# Interface swaps in a nanobody designed against a DUF3237 protein

The target was a bacterial DUF3237 domain-containing protein: MALGELINEETGTITGVRVLPATAEGANYEVCLRAEGSLRGSNYVTNWTYTQVERKDGTIYGHGDGVCKTECGQTLYLKGAGAAKAVTEDGVVYYKVINHWYTESEKFADLNGAAMAGDYDVNADGTTIAKMWILE

The starting nanobody, numbered sequentially along its chain, was: QVQLVESGGGLVRPGGSLRLSCAASGSPIALYAMGWYRQAPGKQRELVARIVDVDDINYADSVKGRFTISRDNAKNAVYLQMNSLKPEDTAVYYCNAERLIGRRGDYWGQGTQVTVSS

Structure prediction before any mutation:
């Protein structure tokens, strides 16, 4: 298994956090994210809602769903999951993530069934940076 | 770091109303549970109202039905509508931001004086 094409890069902002019932593993939150980026030359906006569990040992697990809409009129759906070590002293969470796309778009149909791995960084000010590569 | 500045305090007669505002800068309040606390002379600071979102609001028993907390994440602001004010509500009112995700921390404004007196 290897990293293939860099498929998308994006920046975003956390737009909301809700407190969910705690899990056996720890505190549980619902997080909303609005991100902007480029997918093979097409600009897009993606909105995510994901659950974030903060474990008692400080490790973090998250999973959720996104809807991506491109300027060229295409819609893509995302499912993703990730894990992170404890938040850094500078307040950054460094997720490693796996995402999967689904789309009815002919332009992006080769993404269906593909897996992507990447980085999702959440900065102290709630801004985010993500980079994703297709796994081969 | 989030910075909080309260306004809207003042002198009001019993039965009157005031609206406190808390303007936040340096960080979006979307990352925080927001609240109002108060401290009367010689007393400990006490919770007045706390809001995470519209379905997650907590009030002190002494203010239920009279005070309403709200937040506007787009304007980065939090409000406290205070109705039917009583002399017992006299205090310095502080805005609070409690970080929900990422690095934990509590942040406080400088306070605004509310005086309820005839």
């Amino acid at each position: 298994m290897a990293l293939g094409e860099l498929i998308n890069e994006e920046t975003g902002t956390i737009t909301g956090v809700r407190v969910l019932p705690a899990t056996a593993e720890g505190a549980n939150y619902e997080v909303c994210l609005r991100a902007e980026g480029s997918l093979r030359g097409s600009n897009y906006v993606t909105n995510w809602t994901y659950t974030q569990v903060e474990r008692k040992d400080g490790t973090i697990y998250g999973h959720g769903d996104g809807v991506c809409k491109t300027e060229c009129g295409q819609t893509l759906y995302l499912k993703g999951a990730g894990a992170a070590k404890a938040v850094t002293e500078d307040g950054v969470v460094y997720y490693k993530v796996i995402n999967h796309w689904y789309t009815e778009s002919e332009k992006f149909a080769d993404l269906n069934g593909a897996a992507m791995a990447g980085d999702y960084d959440v900065n102290a000010d709630g801004t985010t940076i993500a980079k994703m590569w297709i796994l081969e | 770091q989030v910075q909080l500045v309260e306004s809207g305090g003042g002198l009001v007669r019993p039965g009157g109303s005031l609206r406190l505002s808390c303007a936040a800068s340096g960080s979006p309040i979307a990352l925080y549970a927001m609240g109002w606390y108060r401290q009367a002379p010689g007393k400990q600071r006490e919770l007045v109202a706390r809001i995470v979102d519209v379905d997650d609001i907590n009030y002190a028993d002494s203010v239920k039905g009279r005070f309403t907390i709200s937040r506007d994440n787009a304007k980065n602001a939090v409000y406290l509508q205070m109705n039917s004010l009583k002399p017992e509500d006299t205090a310095v009112y502080y805005c609070n931001a409690e970080r929900l995700i990422g690095r934990r921390g509590d942040y406080w404004g400088q306070g605004t004086q509310v005086t309820v007196s005839s």

All structures, and all effects of a swap on binding, were computed rather than measured.

## CDR3 and its neighbouring loops

The first variant was A30L/I101V/R103L. In the starting nanobody, Ala30 of CDR1 rested on target Thr15. In CDR3, Ile101 lay against target Val17, Tyr29 and Val31, and Arg103 hydrogen-bonded to the backbone of target Glu89. The variant came out far behind in the prediction. No reliable binding pose emerged, and the loss could not be assigned to any one swap.

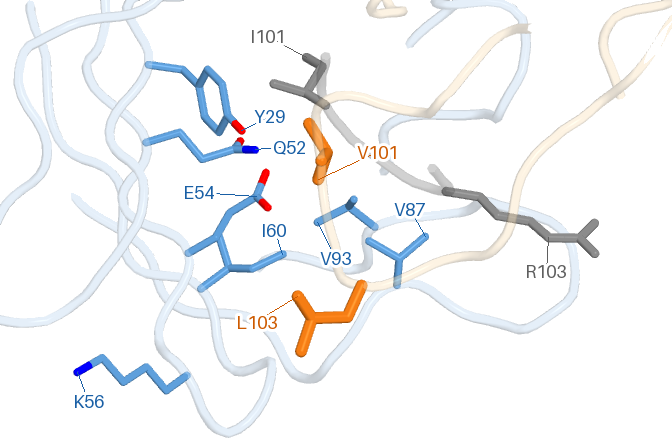
I101V/R103L near target Tyr29, Glu54 and Val87, with old side chains in gray, new ones in orange and target residues in blue. Throughout, dashed lines are the polar contacts of just the one model drawn; the description keeps to bonds found in a majority of the models.

I101N altered only the isoleucine facing target Val17, Tyr29 and Val31. Predicted affinity was much lower, and the nanobody could not be placed with confidence. A polar amide probably made a poor partner for this hydrophobic patch, where it would shed water without finding good hydrogen bonds.

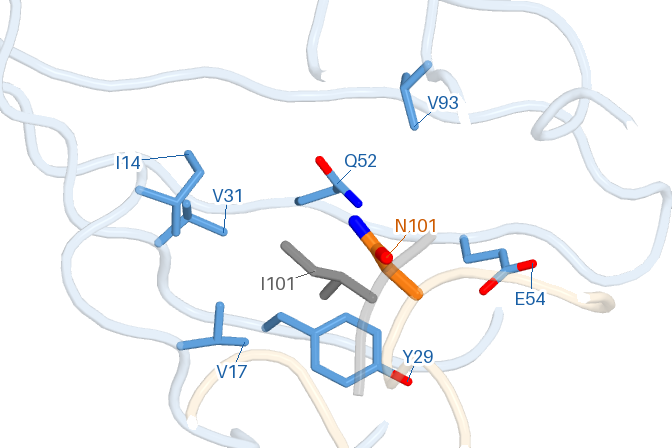
I101N beside target Val17, Tyr29 and Val31.

L100F replaced the adjacent leucine, which touched target Val17 and Tyr29 and hydrogen-bonded to the latter through its backbone. The calculation strongly disfavored the swap and left the pose uncertain. Although also hydrophobic, the rigid phenyl ring may have been too bulky for the space that leucine filled.

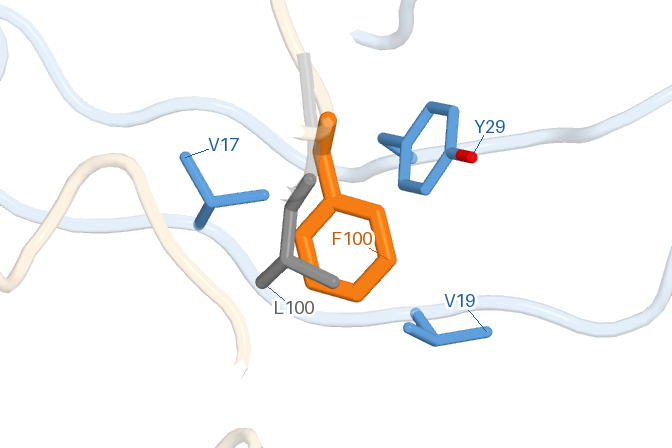
L100F with target Val17, Val19 and Tyr29.

R103P exchanged the arginine that bonded to the backbone of target Glu89. It was predicted to stabilize the complex and became the baseline, the design on which further swaps were made. Pro103 lay against target Gly91 and Ala124, while binder Leu31 gained contact with target Asp125. A compact ring that stiffened CDR3 was plausibly worth more than a hydrogen bond from a long, flexible side chain.

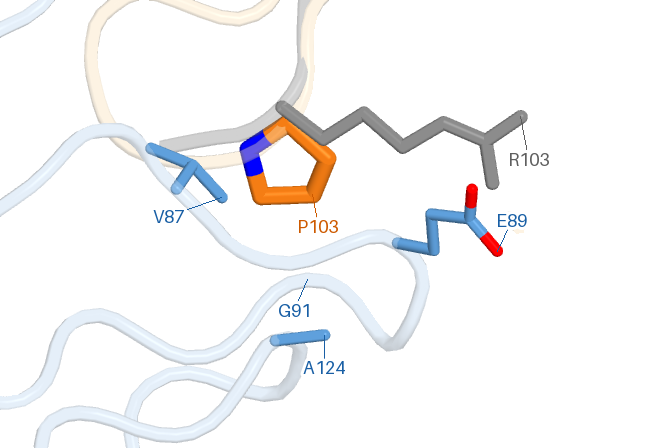
R103P among target Val87, Glu89, Gly91 and Ala124.

## The contacts around target Arg18 and Asp125

In CDR2, D53S replaced an aspartate that lay against target Arg18 and formed a salt bridge with it. Predicted affinity was essentially unchanged, and the swap was not kept. Ser53 only grazed the arginine, and binder Leu31 and Val52 lost their respective contacts with target Asp125 and Val19. Binder Asp55, however, took over the salt bridge, which probably compensated.

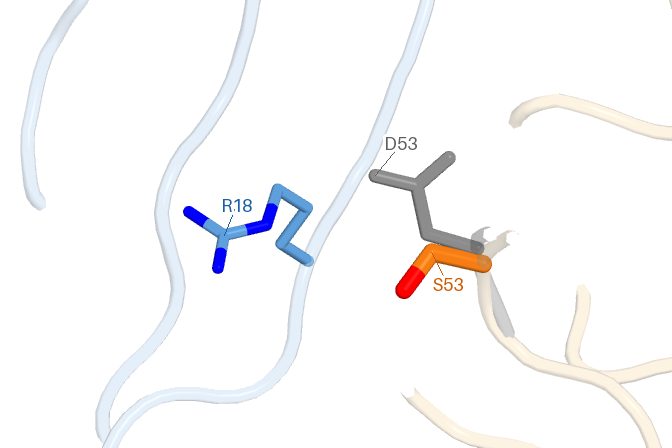
D53S next to target Arg18.

P28T changed the CDR1 proline resting on target Asp125. This variant came out ahead in the prediction, making P28T/R103P the baseline. Thr28 formed a backbone-to-backbone hydrogen bond with Asp125, perhaps using the amide hydrogen that proline lacks. Binder Ser27 now touched target Asp125, binder Ala30 reached target Ile14, and framework Asn73 bonded to the backbone of target Thr15. These gains apparently outweighed the contacts lost by binder Leu31 with target Asp125 and by binder Pro103 with target Ala124.

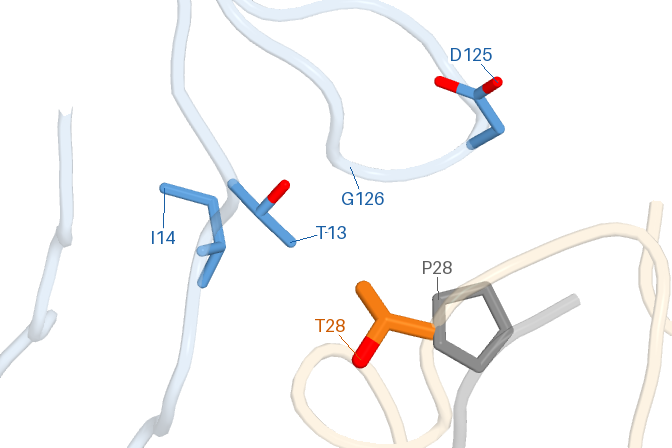
P28T with target Thr13, Ile14, Asp125 and Gly126.

S27D/D53E/R99F involved all three loops. Binder Ser27 had touched target Asp125, Asp53 had paired with target Arg18, and Arg99 had bonded to the backbone of target Ala124. The combination was predicted to be severely damaging and gave no dependable pose. Charge repulsion near Asp125 and loss of the arginine's hydrogen bond were both possible causes, but neither was isolated.

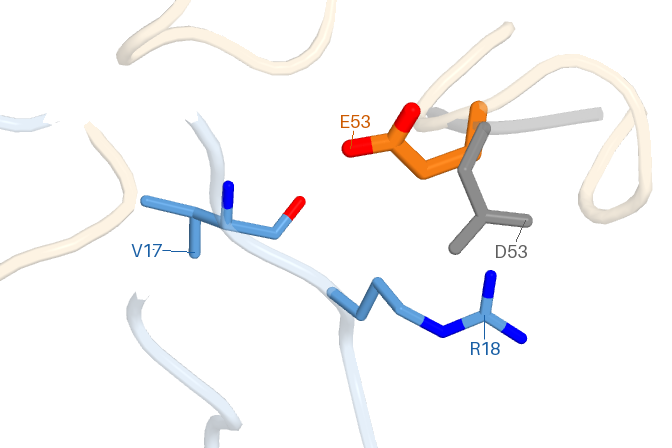
The D53E swap near target Val17 and Arg18.

T28S removed a methyl group from the threonine whose backbone bonded to target Asp125. Predicted affinity was lower. Ser28 made only glancing contact with target Ile14 and Asp125, and the hydrogen bond disappeared. Binder Ser27 and Ala30 lost their contacts with target Asp125 and Ile14, respectively, although binder Leu31 regained Asp125. Since serine also has a backbone amide hydrogen, threonine's branched shape probably helped to position the loop.

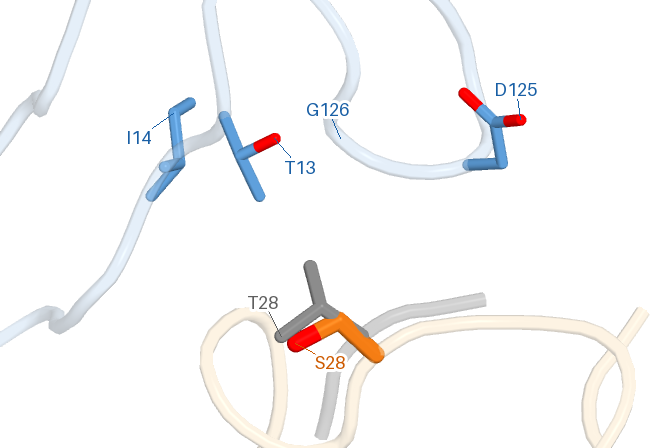
T28S beside target Ile14 and Asp125.

S27K put a lysine in place of the serine touching target Asp125. It was predicted to destabilize the complex greatly. Lys27 still touched the aspartate but formed no salt bridge, and the binder lost the Thr28 backbone bond, the Ala30 contact with target Ile14 and the Ile101 contact with target Val31. Accommodating the long side chain seemed to have shifted the nanobody.

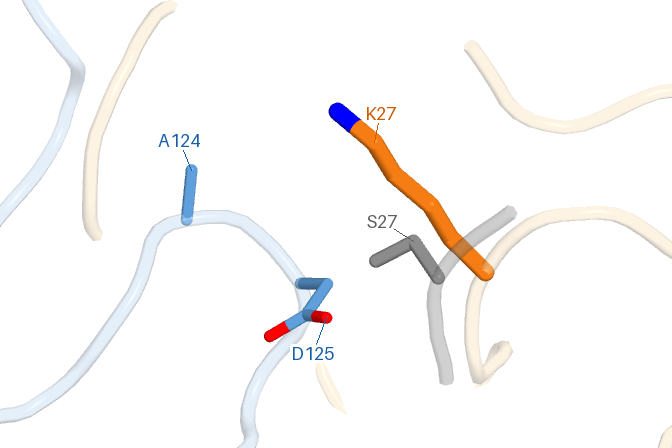
S27K near target Ala124 and Asp125.

## The hydrophobic patch and its margins

In A33V/D56N/I101L, binder Ala33 had made no consistent target contact, Asp56 had brushed target Val19, and Ile101 had covered target Val17, Tyr29 and Val31. The calculation disfavored the variant. Leu101 no longer reached target Val31, and binder Leu100 gained target Val19 but lost its bond to target Tyr29. The binder's Asp53 salt bridge and the Pro103 contact with target Val87 also went. Altered branching at position 101 was a plausible cause, though the other swaps could have contributed.

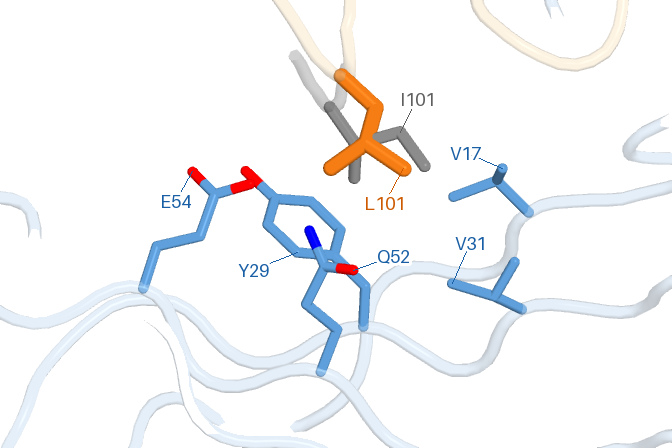
The I101L swap against target Val17, Tyr29 and Val31.

L31W/I101S/P103R replaced binder Leu31, which lay on target Ile14 and Gly126, Ile101 on the hydrophobic patch, and Pro103, which in this baseline touched target Val87 and Gly91. The prediction put it far behind, with no trustworthy pose. Making position 101 polar and undoing the proline both ran against earlier results, so the tryptophan's own effect remained unknown.

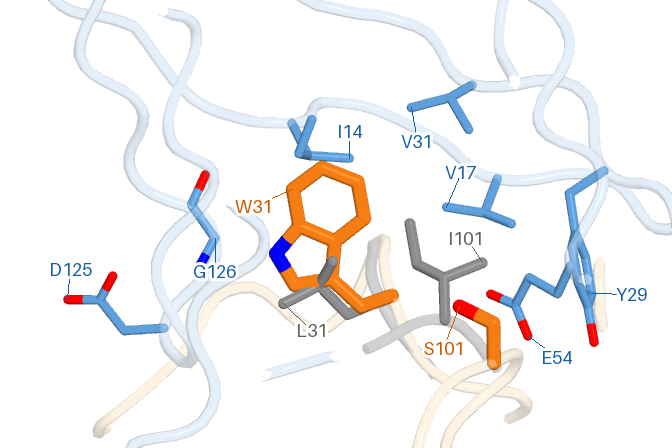
L31W/I101S laid onto the earlier design's pose, with target Ile14, Val17, Tyr29 and Gly126.

T28N/L31M/P103Y changed the threonine bonded to target Asp125, the leucine on target Ile14 and Gly126, and the proline on target Val87 and Gly91. Predicted affinity fell sharply. Asn28 bonded to the backbone of target Ile14 instead, Met31 added target Asp125, and Tyr103 kept only target Gly91. Binder Gly102 gained a backbone bond to target Glu54, but binder Ala30, Asn73 and Ile101 lost target Ile14, Thr15 and Val31, respectively. The new contacts apparently came at the expense of the wider fit.

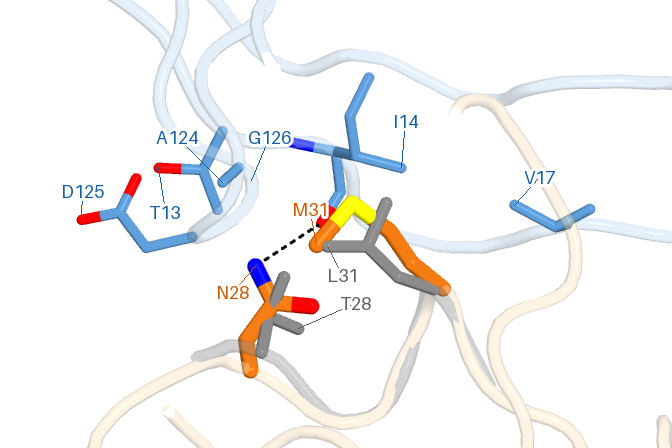
T28N/L31M among target Thr13, Ile14, Asp125 and Gly126.

D55S replaced an aspartate that only skimmed target Arg18 in the baseline. The swap was predicted to be tolerated, with no clear gain, and was not carried forward. Ser55 was equally peripheral, and the lost charge probably mattered little while binder Asp53 supplied the salt bridge.

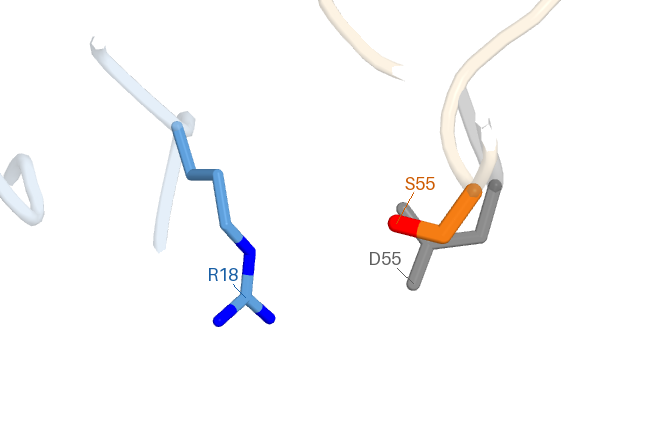
D55S beside target Arg18.

S27N exchanged the serine lying against target Asp125. It came out behind in the prediction, although Asn27 kept that contact and added a hydrogen bond to the backbone of target Ala124. The contacts did not explain the result, but together with the lysine variant it suggested a preference for small side chains here.

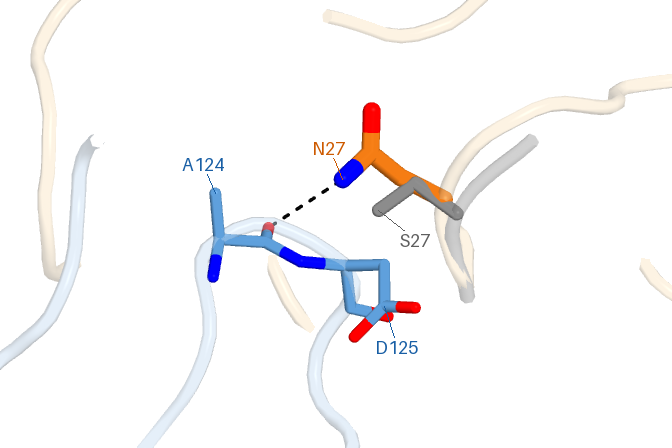
S27N with target Ala124 and Asp125.

Before D55W/L100I/G102L, binder Asp55 had grazed target Arg18, Leu100 had touched target Val17 and bonded to target Tyr29, and Gly102 had scarcely reached target Glu54 and Val87. The variant was predicted to destabilize the complex. Trp55 lay on the arginine, Ile100 added packing against the tyrosine, and Leu102 met Glu54 and Val87, with a backbone bond to the former. Binder Ile101, however, lost target Val31, so the added bulk may have lifted it from its seat.

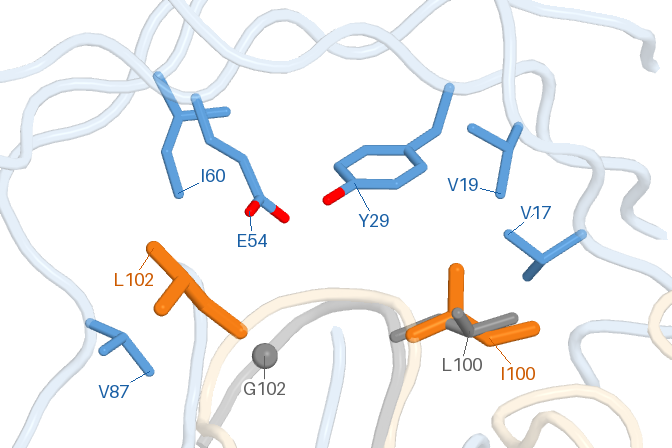
L100I/G102L near target Val17, Tyr29, Glu54 and Val87.

## CDR1 along target Ile14 and Thr15

S27T/L31V/D53S altered the serine on target Asp125, the leucine on target Ile14 and Gly126, and the aspartate paired with target Arg18. The calculation favored it, and all three swaps joined the baseline. Thr27 only brushed target Ala124 and Asp125, binder Val31 kept just Ile14, and Ser53 grazed target Val17 and Arg18. Meanwhile, binder Thr28 gained target Gly126 and Pro103 regained target Ala124. The shorter valine may have let the loops settle closer, although no single swap could be credited.

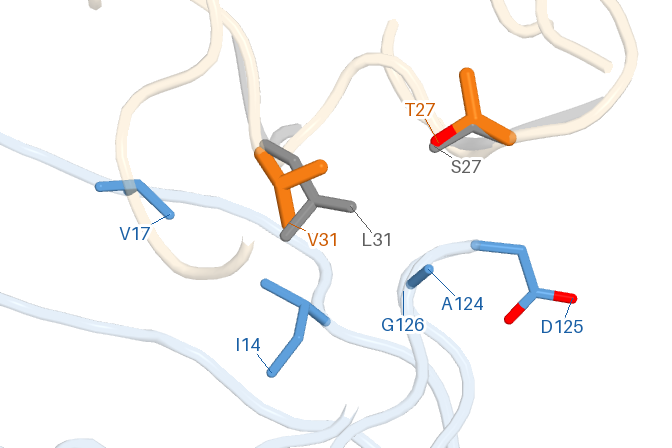
S27T/L31V with target Ile14, Ala124, Asp125 and Gly126.

A30L enlarged the alanine that sat against target Ile14 and Thr15. It was predicted to be highly damaging, and no convincing pose was found. There was probably room for little more than a methyl group against this strand, which may also have hurt the first variant.

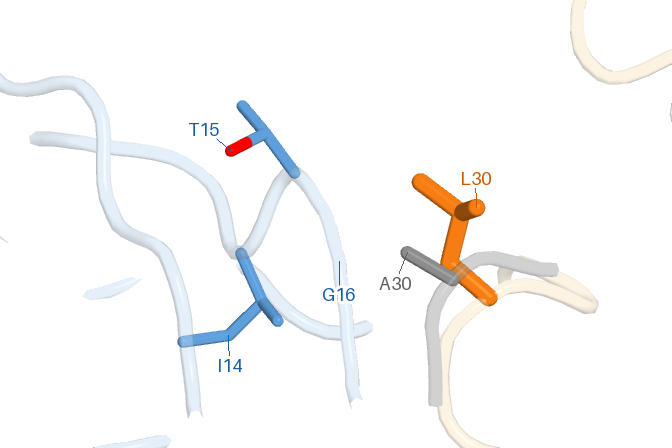
A30L beside target Ile14, Thr15 and Gly16.

V31G removed the binder valine's side chain, which had rested on target Ile14. Predicted affinity was far lower, and the binding geometry was left unresolved. Glycine presumably both gave up the hydrophobic contact and loosened CDR1.

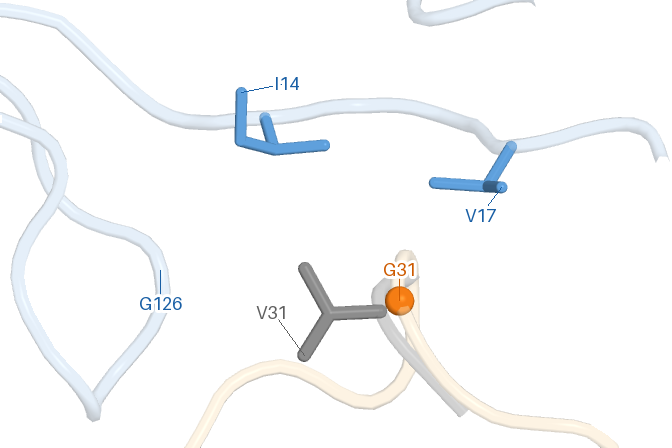
V31G laid onto the earlier design's pose, with target Ile14, Val17 and Gly126.

## The interface as a whole

The best design carried S27T/P28T/L31V/D53S/R103P. It came out far ahead of the starting nanobody in the prediction, with a confidently modelled interface.

Its sequence was: QVQLVESGGGLVRPGGSLRLSCAASGTTIAVYAMGWYRQAPGKQRELVARIVSVDDINYADSVKGRFTISRDNAKNAVYLQMNSLKPEDTAVYYCNAERLIGPRGDYWGQGTQVTVSS

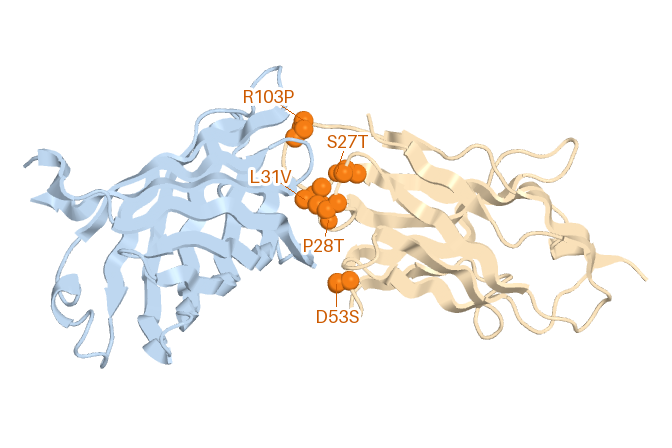
The final complex, with the target in pale blue, the binder in pale orange and side chains that differ from the start as orange spheres.

The predictions favored closely fitting aliphatic side chains in CDR3: Leu100 on target Val17 with its backbone bonded to target Tyr29, Ile101 across target Val17, Tyr29 and Val31, and Pro103 against target Val87, Gly91 and Ala124. In CDR1 they favored compact residues: serine or threonine at 27, threonine at 28 with its backbone bonded to target Asp125, alanine at 30, and a modest hydrophobic residue such as valine at 31 against target Ile14. Around these, binder Asn73 and Arg99 bonded to the backbones of target Thr15 and Ala124. One CDR2 aspartate appeared sufficient for target Arg18, a role filled by Asp55 in the final design.

The calculations disfavored longer side chains at binder positions 27 and 30, serine at 28, glycine at 31, phenylalanine at 100 and a polar residue at 101. Extra contacts were not enough in themselves: every variant in which binder position 101 lost its reach to target Val31 had lower predicted affinity, whatever it gained elsewhere.